# Fitting an antibody Fv to the acyl carrier protein AcpK

The site on AcpK, a polyketide biosynthesis acyl carrier protein from Bacillus subtilis, poses a mixed chemical problem. Its helices place acidic side chains beside nonpolar ones, while an adjoining loop presents both charges and exposed backbone. A binder has to cover the nonpolar surface while compensating polar groups for the water they lose.

Target sequence: MDKQRIFEVLITNICEVLPELDGHRFEPEDQLVELGADSVDRAEIITMVLEDLSLKIPRIELSGVKNIGELAEVLYDKVQSA

Starting Fv: VH: QVQLQESGPGLVKPSETLSLTCTVSGSPLSLLRIHWVRQPPGKGLEGLGVITTRGNTYYNSALMSRVTISKDNSKSQVSLKMSSLTAADTAVYYCARYFPLYGLGVWGQGTTVTVSS VL: DIQMTQSPSSLSASLGDRVTISCSASQGIDDGLNWYQQKPDGTVKLLIYYASELHSGVPSRFSGSGSGTDYTLTISSLQPEDIATYYCQQARKRSITFGGGTKLEIK

Structure prediction before any mutation:
């Protein structure tokens, strides 16, 4: 699975949890908190993304990312290592 | 690459229920958001509804009492059912994959349904 | 549902003409507006997304503009292969809706 597809999986799950973001112009620099995701939303998004990618890693391994672009990069690296 | 193929009856009688299937290949259906869209002869495109990756459905409000969309991820199939058919439901029916970034980027060929006595 | 009003419903123009098609939404859609081309054989393809972004492989003579409720598709110099029906579609709600279409013919 390439980086573009992982970004699409991420965006799809963001919109699943926050349906008001349908039609939003997503940029790699967007931050989940600034898109309106509270801590419960962010945990739910991450759980669903990990499930979709078949990644069995703790959410702490995704800590420290600044934006959805960096999150997609870390997810890509984890998919390649699995 | 994702490919979509509609199938179902070409001719259906008024008052009956239409049942169409969209078969998806090239990606797990669990990762895809699928819309049904129709086009009556000589008329415009009309969205019927959507099923999300998680199975949530949203329908065109004018049709929602008659339309049901469901899916079976293990069979890679999305279903459309429409009850109480009339001649006005004669149309080409499409399934299409919605990309959150781009919209309806992948379309099936469409299947023609005629509602006639 | 968000209603989309598209005008004109049909349009006849000469090769090389600048063509403009309008689309109006019943409420603000914040650039969540896509444009599609349907060829006479029924094939539908995406032209423009996010009101103004050109989809991959679409000729640069196509452009989109607008904001809020009012959006426009422009073809800067009409070509023979542009004979088609054009649809706008709002992407702001999951119950997506289309404009009524604009059938474009060449004189």
């Amino acid at each position: 699975m390439d980086k573009q597809r992982i970004f699409e999986v991420l965006i799809t799950n963001i919109c699943e949890v926050l349906p008001e973001l349908d039609g939003h112009r997503f940029e790699p620099e967007d931050q989940l908190v600034e898109l309106g995701a509270d801590s419960v939303d962010r945990a739910e998004i991450i759980t669903m993304v990990l499930e979709d990618l078949s990644l069995k890693i703790p959410r702490i391994e995704l800590s420290g990312v600044k934006n959805i672009g960096e999150l997609a990069e870390v997810l890509y690296d984890k998919v390649q290592s699995a | 690459q994702v490919q979509l193929q509609e199938s179902g009856p070409g001719l259906v009688k008024p008052s009956e229920t239409l049942s169409l299937t969209c078969t998806v290949s090239g990606s797990p259906l669990s990762l895809l958001r699928i819309h049904w869209v129709r086009q009556p002869p000589g008329k415009g495109l009309e969205g019927l509804g959507v099923i999300t990756t998680r199975g949530n459905t949203y329908y065109n409000s004018a049709l929602m009492s008659r339309v049901t969309i469901s899916k079976d991820n293990s069979k890679s199939q999305v279903s459309l059912k429409m009850s109480s058919l009339t001649a006005a439901d004669t149309a080409v029916y499409y399934c299409a994959r919605y990309f959150p970034l781009y919209g309806l980027g992948v379309w099936g060929q469409g299947t023609t349904v005629t509602v006639s006595s | 549902d968000i209603q989309m009003t598209q005008s004109p419903s049909s349009l006849s123009a000469s090769l090389g003409d600048r063509v403009t098609i309008s689309c109006s939404a019943s409420q603000g859609i914040d650039d969540g507006l896509n444009w599609y081309q349907q060829k006479p054989d029924g094939t539908v393809k995406l032209l423009i997304y996010y009101a103004s972004e050109l989809h991959s492989g679409v000729p640069s003579r196509f452009s989109g503009s607008g904001s809020g409720t009012d959006y426009t598709l422009t073809i800067s110099s009409l070509q023979p292969e542009d004979i088609a029906t054009y649809y706008c579609q709002q992407a702001r709600k999951r119950s997506i809706t289309f404009g009524g279409g604009t059938k474009l013919e060449i004189k």

All structures and outcomes here came from computation, and none was measured in an experiment. Binder residues carry the label VH or VL and are numbered sequentially along each chain; unlabelled residues belong to AcpK. Each step was compared with the parent, the best design up to that point.

## 1. VL Arg94→Tyr

In CDR-L3, VL Arg94 formed a salt bridge with Asp22, lay against that residue and Pro19, and hydrogen-bonded to the Cys15 backbone. Tyrosine came out far behind in the prediction. No reliable binding mode emerged, possibly because a neutral ring could not replace the charge pair.

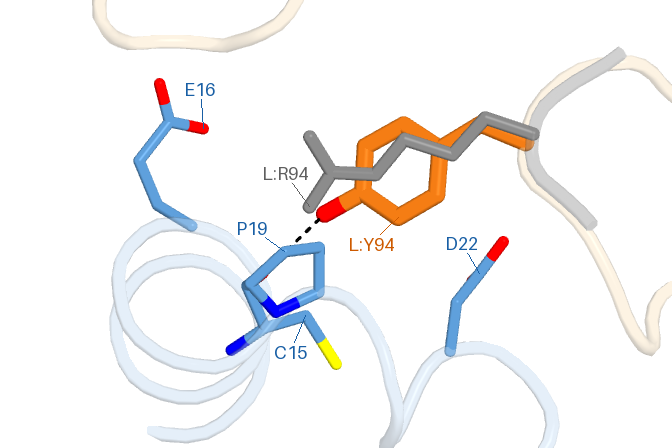
VL Arg94→Tyr, with the old side chain gray, the new one orange, and target residues Cys15, Glu16, Pro19 and Asp22 blue. Here and below, any dashes link polar atoms that lie close in one sampled model; the text counts only contacts that most of the models share.

## 2. VL Ala91→Val

VL Ala91 shared a backbone-to-backbone hydrogen bond with Gly23. The valine variant finished about level with the parent and was not kept. Valine only grazed Asp22 and Gly23, so its extra methyl groups apparently found little to cover.

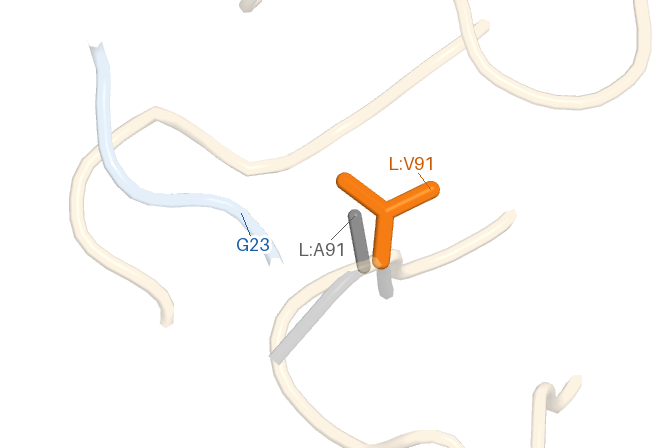
VL Ala91→Val beside target Gly23.

## 3. VL Glu53→Asp

VL Glu53, in CDR-L2, rested against Arg25 and formed a salt bridge with it. Aspartate came out ahead in the prediction, and this variant became the parent. The salt bridge survived, although the packing at this position disappeared and VL Tyr50 lost contact with His24. A shorter side chain may hold the charge with less freedom to lose, but the contacts alone did not explain the gain.

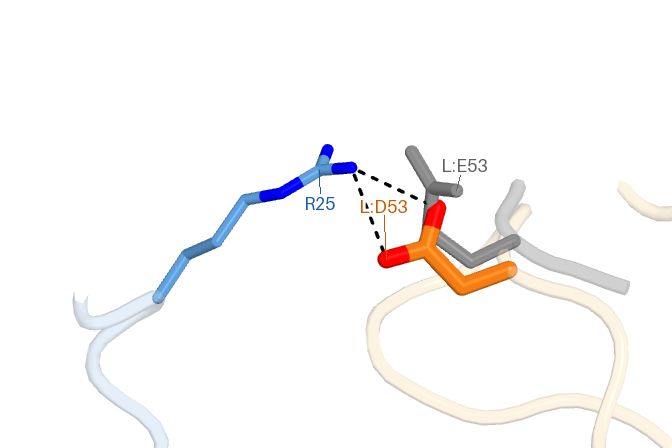
VL Glu53→Asp beside target Arg25.

## 4. VH Arg33→Ser

From CDR-H1, VH Arg33 also formed a salt bridge with Asp22. Serine put the design far behind, and the complex could not be modelled with confidence. A short, neutral side chain probably could not reach the carboxylate.

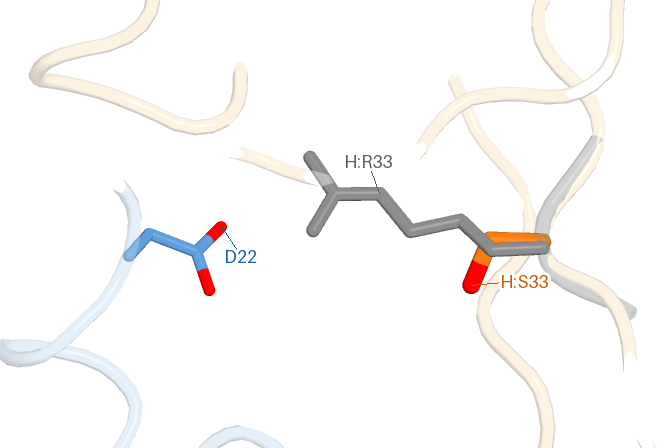
VH Arg33→Ser laid onto the parent's pose, with target Asp22.

## 5. VL Arg94→Tyr

This mutation recurred on the parent carrying VL Asp53, where the arginine still engaged Cys15, Pro19 and Asp22. It came out behind in the prediction. Tyrosine preserved the backbone hydrogen bond and the packing, but not the salt bridge. Elsewhere, VH Thr52 and VH Thr53 gained contacts around Thr12 and Glu16, while VH Phe99 left Glu8. The missing positive charge was the likeliest cost.

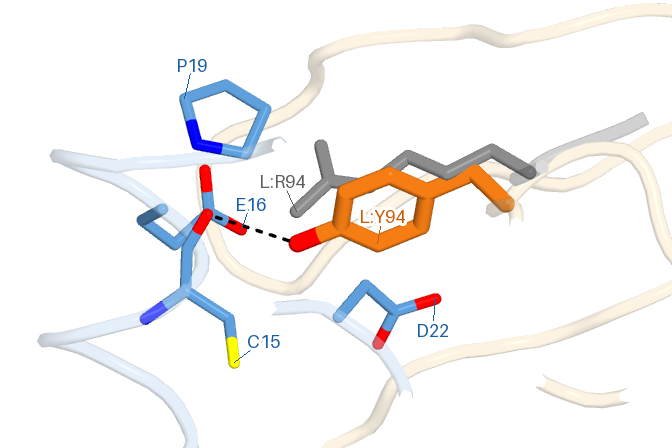
VL Arg94→Tyr among target Cys15, Glu16, Pro19 and Asp22.

## 6. VH Pro100→Leu

VH Pro100, in CDR-H3, sat against Thr12. With leucine, the design fell behind its parent. The new side chain reached Ile11, Thr12 and Cys15, and VH Thr53 also met Thr12, so the contacts did not account for the setback. Leucine may have loosened the loop or fitted awkwardly.

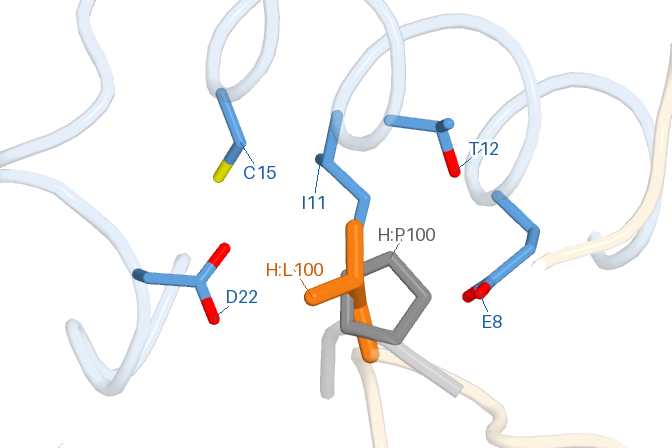
VH Pro100→Leu with target Glu8, Ile11, Thr12, Cys15 and Asp22.

## 7. VH Leu31→His and VL Arg94→Tyr

VH Leu31 leaned on Asp52, while VL Arg94 engaged Cys15, Pro19 and Asp22. The double mutant trailed far behind in the prediction, with no dependable placement on the target. The tyrosine had already been unfavorable alone, and the histidine's own effect was not isolated.

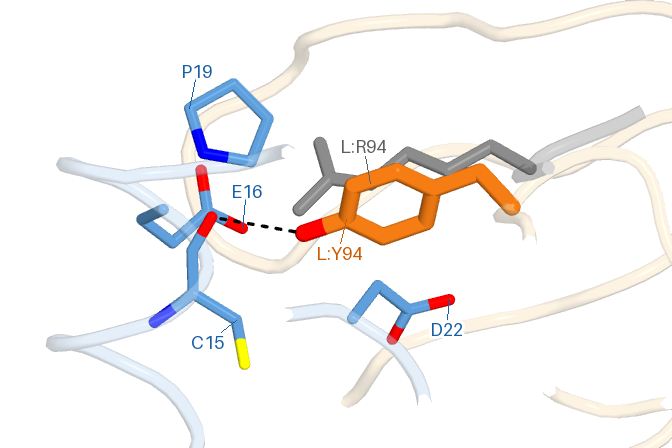
VL Arg94→Tyr with target Cys15, Glu16, Pro19 and Asp22.

## 8. VH Thr52→Val and VL Asp53→Asn

VH Thr52, in CDR-H2, hydrogen-bonded to Glu16, and VL Asp53 paired with Arg25. Together the mutations came out far behind, leaving the binding mode uncertain. Both roughly preserved shape while removing a hydroxyl or a charge. This suggested that polar chemistry mattered, though neither mutation could be blamed separately.

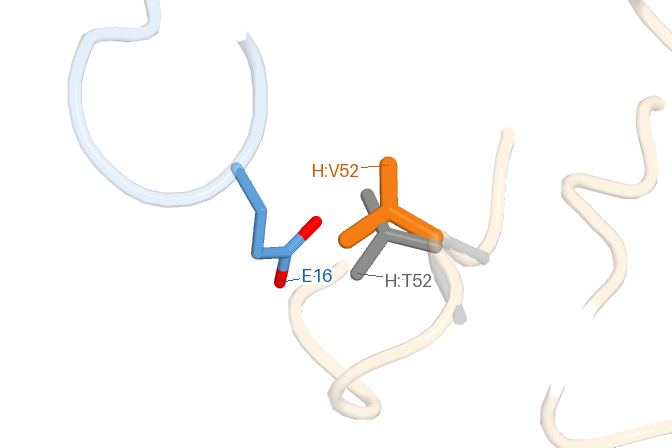
VH Thr52→Val laid onto the parent's pose, with target Glu16.

## 9. VL Asp53→Ala

Here the salt-bridge partner of Arg25 was mutated alone. The prediction placed alanine far behind the parent. Its methyl group scarcely reached Arg25, pointing to the lost charge pair as the cause.

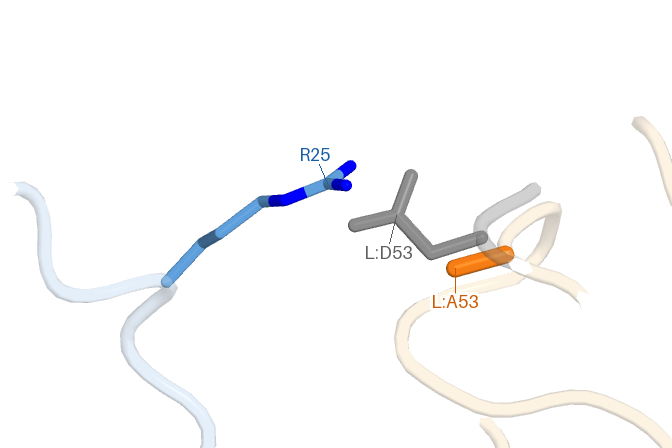
VL Asp53→Ala beside target Arg25.

## 10. VH Leu101→Phe

VH Leu101 nestled against the rings of Phe7 and Phe26. Phenylalanine came out far behind in the prediction and gave no trustworthy model of the complex. Its rigid ring may have been too bulky for this nonpolar patch.

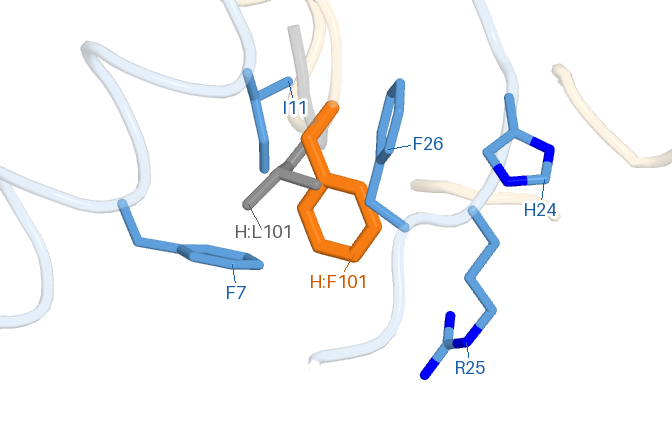
VH Leu101→Phe with target Phe7, Ile11, His24, Arg25 and Phe26.

## 11. VL Gly32→Asn

VL Gly32, in CDR-L1, made only glancing contact with Gly23. Asparagine moved the design ahead in the prediction and was carried forward. It lay against Gly23 and hydrogen-bonded to its backbone. Meanwhile, VH Pro100 traded Thr12 for Glu8, VH Phe99 left Glu8, and VL Arg92 lost its hydrogen bond to the Asp22 backbone. A glycine leaves the target's main chain accessible, and an amide that made use of it probably outweighed those losses.

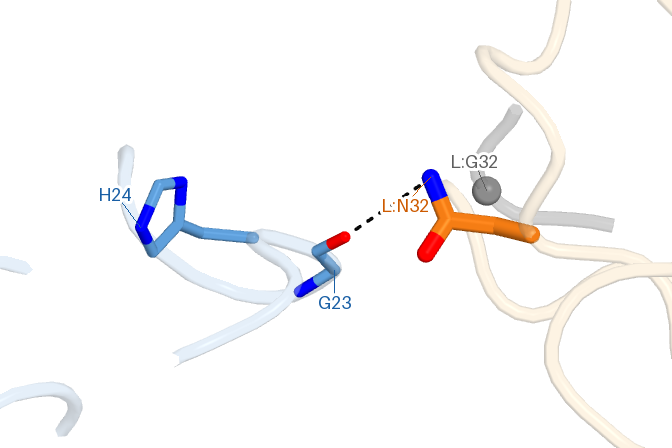
VL Gly32→Asn beside target Gly23 and His24.

## 12. VL Asp53→Trp

In the new parent, VL Asp53 still paired with Arg25. Tryptophan left the design far behind, without a well-defined complex. An indole can stack on arginine, but here it apparently could not stand in for a compact carboxylate.

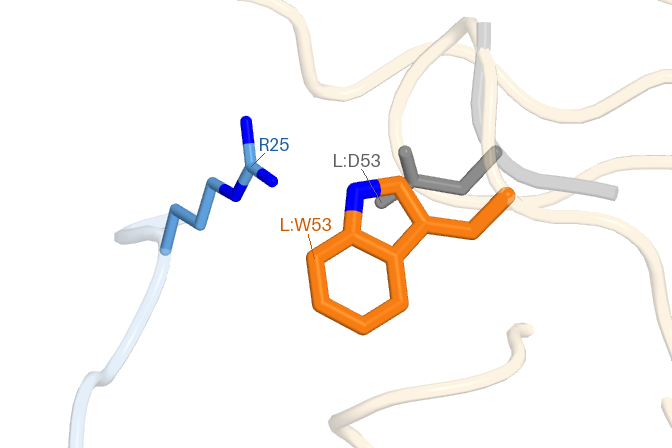
VL Asp53→Trp beside target Arg25.

## 13. VH Pro100→Ile and VH Leu101→Met

By now VH Pro100 touched Glu8 and Ile11, and VH Leu101 touched Ile11. The pair of mutations came out ahead in the prediction, and both entered the parent. Isoleucine covered Ile11, Thr12 and Cys15, methionine stretched across Ile11, Arg25 and Phe26, and VH Phe99 returned to Glu8. A closer nonpolar fit was a plausible reason, although this step alone could not divide the credit.

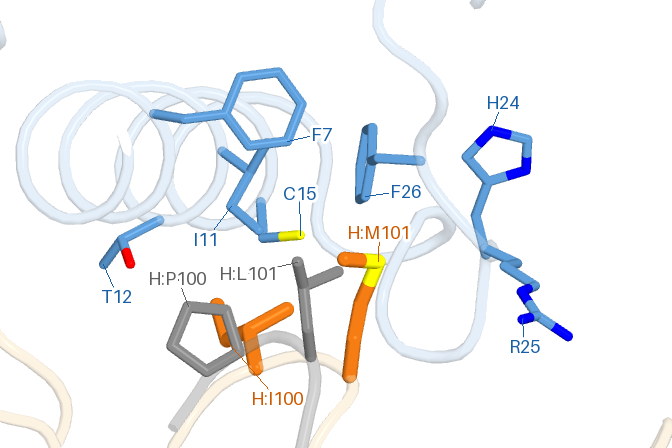
VH Pro100→Ile and VH Leu101→Met with target Phe7, Ile11, Thr12, Cys15, His24, Arg25 and Phe26.

## 14. VH Arg33→Glu

This mutation reversed the charge of a residue salt-bridged to Asp22. The variant finished behind the parent. Glutamate found no lasting partner, VH Thr52 lost Glu16, and VH Phe99 lost Glu8. As with serine, losing the salt bridge probably hurt. The contacts did not explain why charge reversal cost less, though the parents differed.

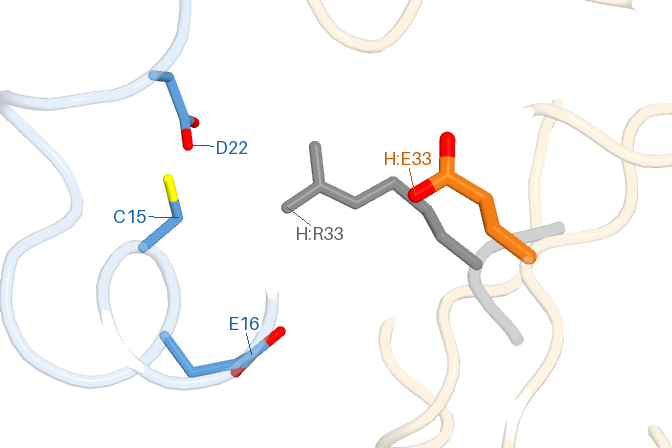
VH Arg33→Glu with target Cys15, Glu16 and Asp22.

## 15. VH Met101→Leu

VH Met101, which spanned Ile11, Arg25 and Phe26, reverted to leucine. The prediction put the two about level, and methionine stayed. Leucine contacted Phe7 and Ile11, while VH Phe99 lost Glu8 and VH Ile100 lost Thr12. Since the reversion made little difference, the isoleucine probably supplied most of the gain in step 13.

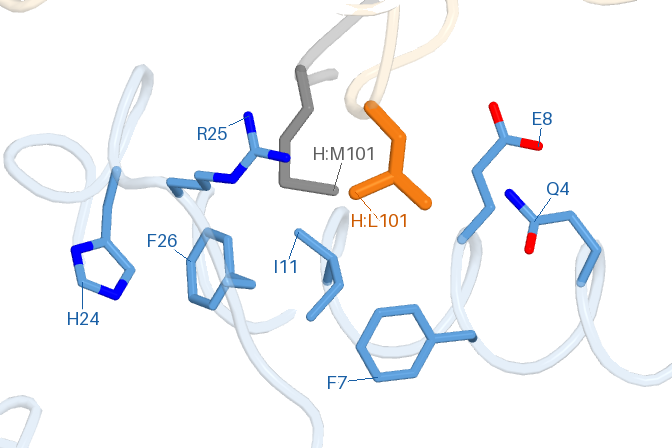
VH Met101→Leu with target Gln4, Phe7, Glu8, Ile11, His24, Arg25 and Phe26.

## 16. VH Met101→Pro

The same methionine, still against Ile11, Arg25 and Phe26, was changed to proline. This variant came out far behind in the prediction. Proline merely brushed Ile11, VH Phe99 lost Glu8, and VH Ile100 lost Thr12. New hydrogen bonds from VH Thr53 to Glu16 and from VL Tyr50 to the His24 backbone did not compensate. Proline was probably too short to fill the patch and may have distorted the loop.

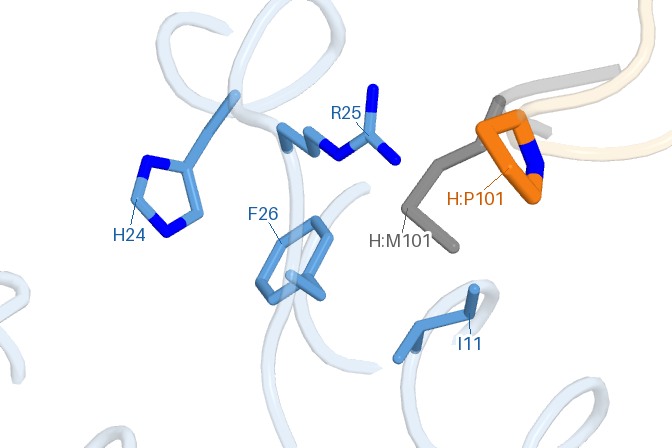
VH Met101→Pro with target Ile11, His24, Arg25 and Phe26.

## 17. VH Phe99→Leu and VH Ile100→Thr

VH Phe99 rested on Glu8, and VH Ile100 covered Ile11, Thr12 and Cys15. The double mutant fell behind in the prediction. Leucine still met Glu8, but threonine retained only Cys15. VH Arg97 lost a salt bridge with Glu8, and VH Thr52 and VH Thr53 lost their packing against Glu16 and Thr12, respectively. Reduced nonpolar coverage could explain the result, but the mutations were not tested separately.

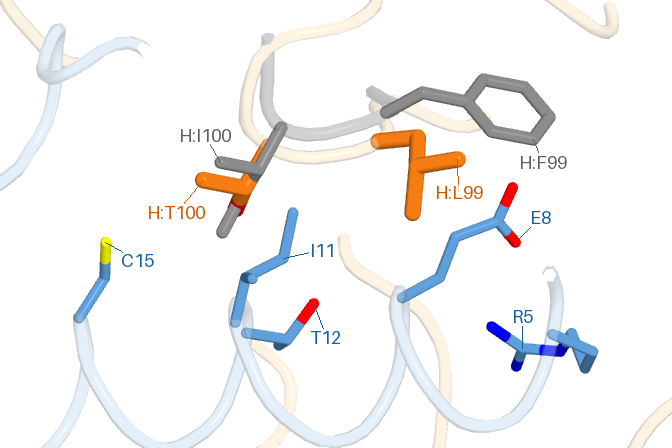
VH Phe99→Leu and VH Ile100→Thr with target Arg5, Glu8, Ile11, Thr12 and Cys15.

## The resulting design

The design from step 13 was the best overall, carrying VL Glu53→Asp, VL Gly32→Asn, VH Pro100→Ile and VH Leu101→Met. It came out far ahead of the starting Fv in the prediction, with a confidently modelled interface.

Final Fv: VH: QVQLQESGPGLVKPSETLSLTCTVSGSPLSLLRIHWVRQPPGKGLEGLGVITTRGNTYYNSALMSRVTISKDNSKSQVSLKMSSLTAADTAVYYCARYFIMYGLGVWGQGTTVTVSS VL: DIQMTQSPSSLSASLGDRVTISCSASQGIDDNLNWYQQKPDGTVKLLIYYASDLHSGVPSRFSGSGSGTDYTLTISSLQPEDIATYYCQQARKRSITFGGGTKLEIK

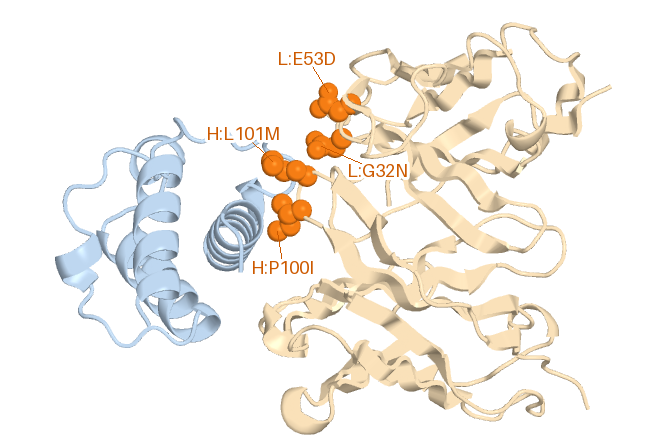
The final complex, with AcpK pale blue, the Fv pale orange, and side chains that differ from the start as orange spheres.

## What AcpK asks of a binder

Along the target loop, the predictions favored complementary charges: arginines at VH 33 and VL 94 facing Asp22, and an acid at VL 53 facing Arg25, with aspartate ahead of glutamate. They also favored asparagine at VL 32 to engage the Gly23 backbone.

On the nonpolar surface around Ile11, shape appeared to matter. Isoleucine was preferred at VH 100, although leucine reached the same residues, and methionine or leucine suited VH 101.

CDR-H2 completed the modelled interface. VH Thr52 and VH Asn56 hydrogen-bonded to Glu16, and VH Arg54 paired with Glu51 and Asp52, though none of these was mutated alone.

The predictions argued against removing or reversing the charges that face Asp22 and Arg25, against leucine at VH 100, and against phenylalanine or proline at VH 101.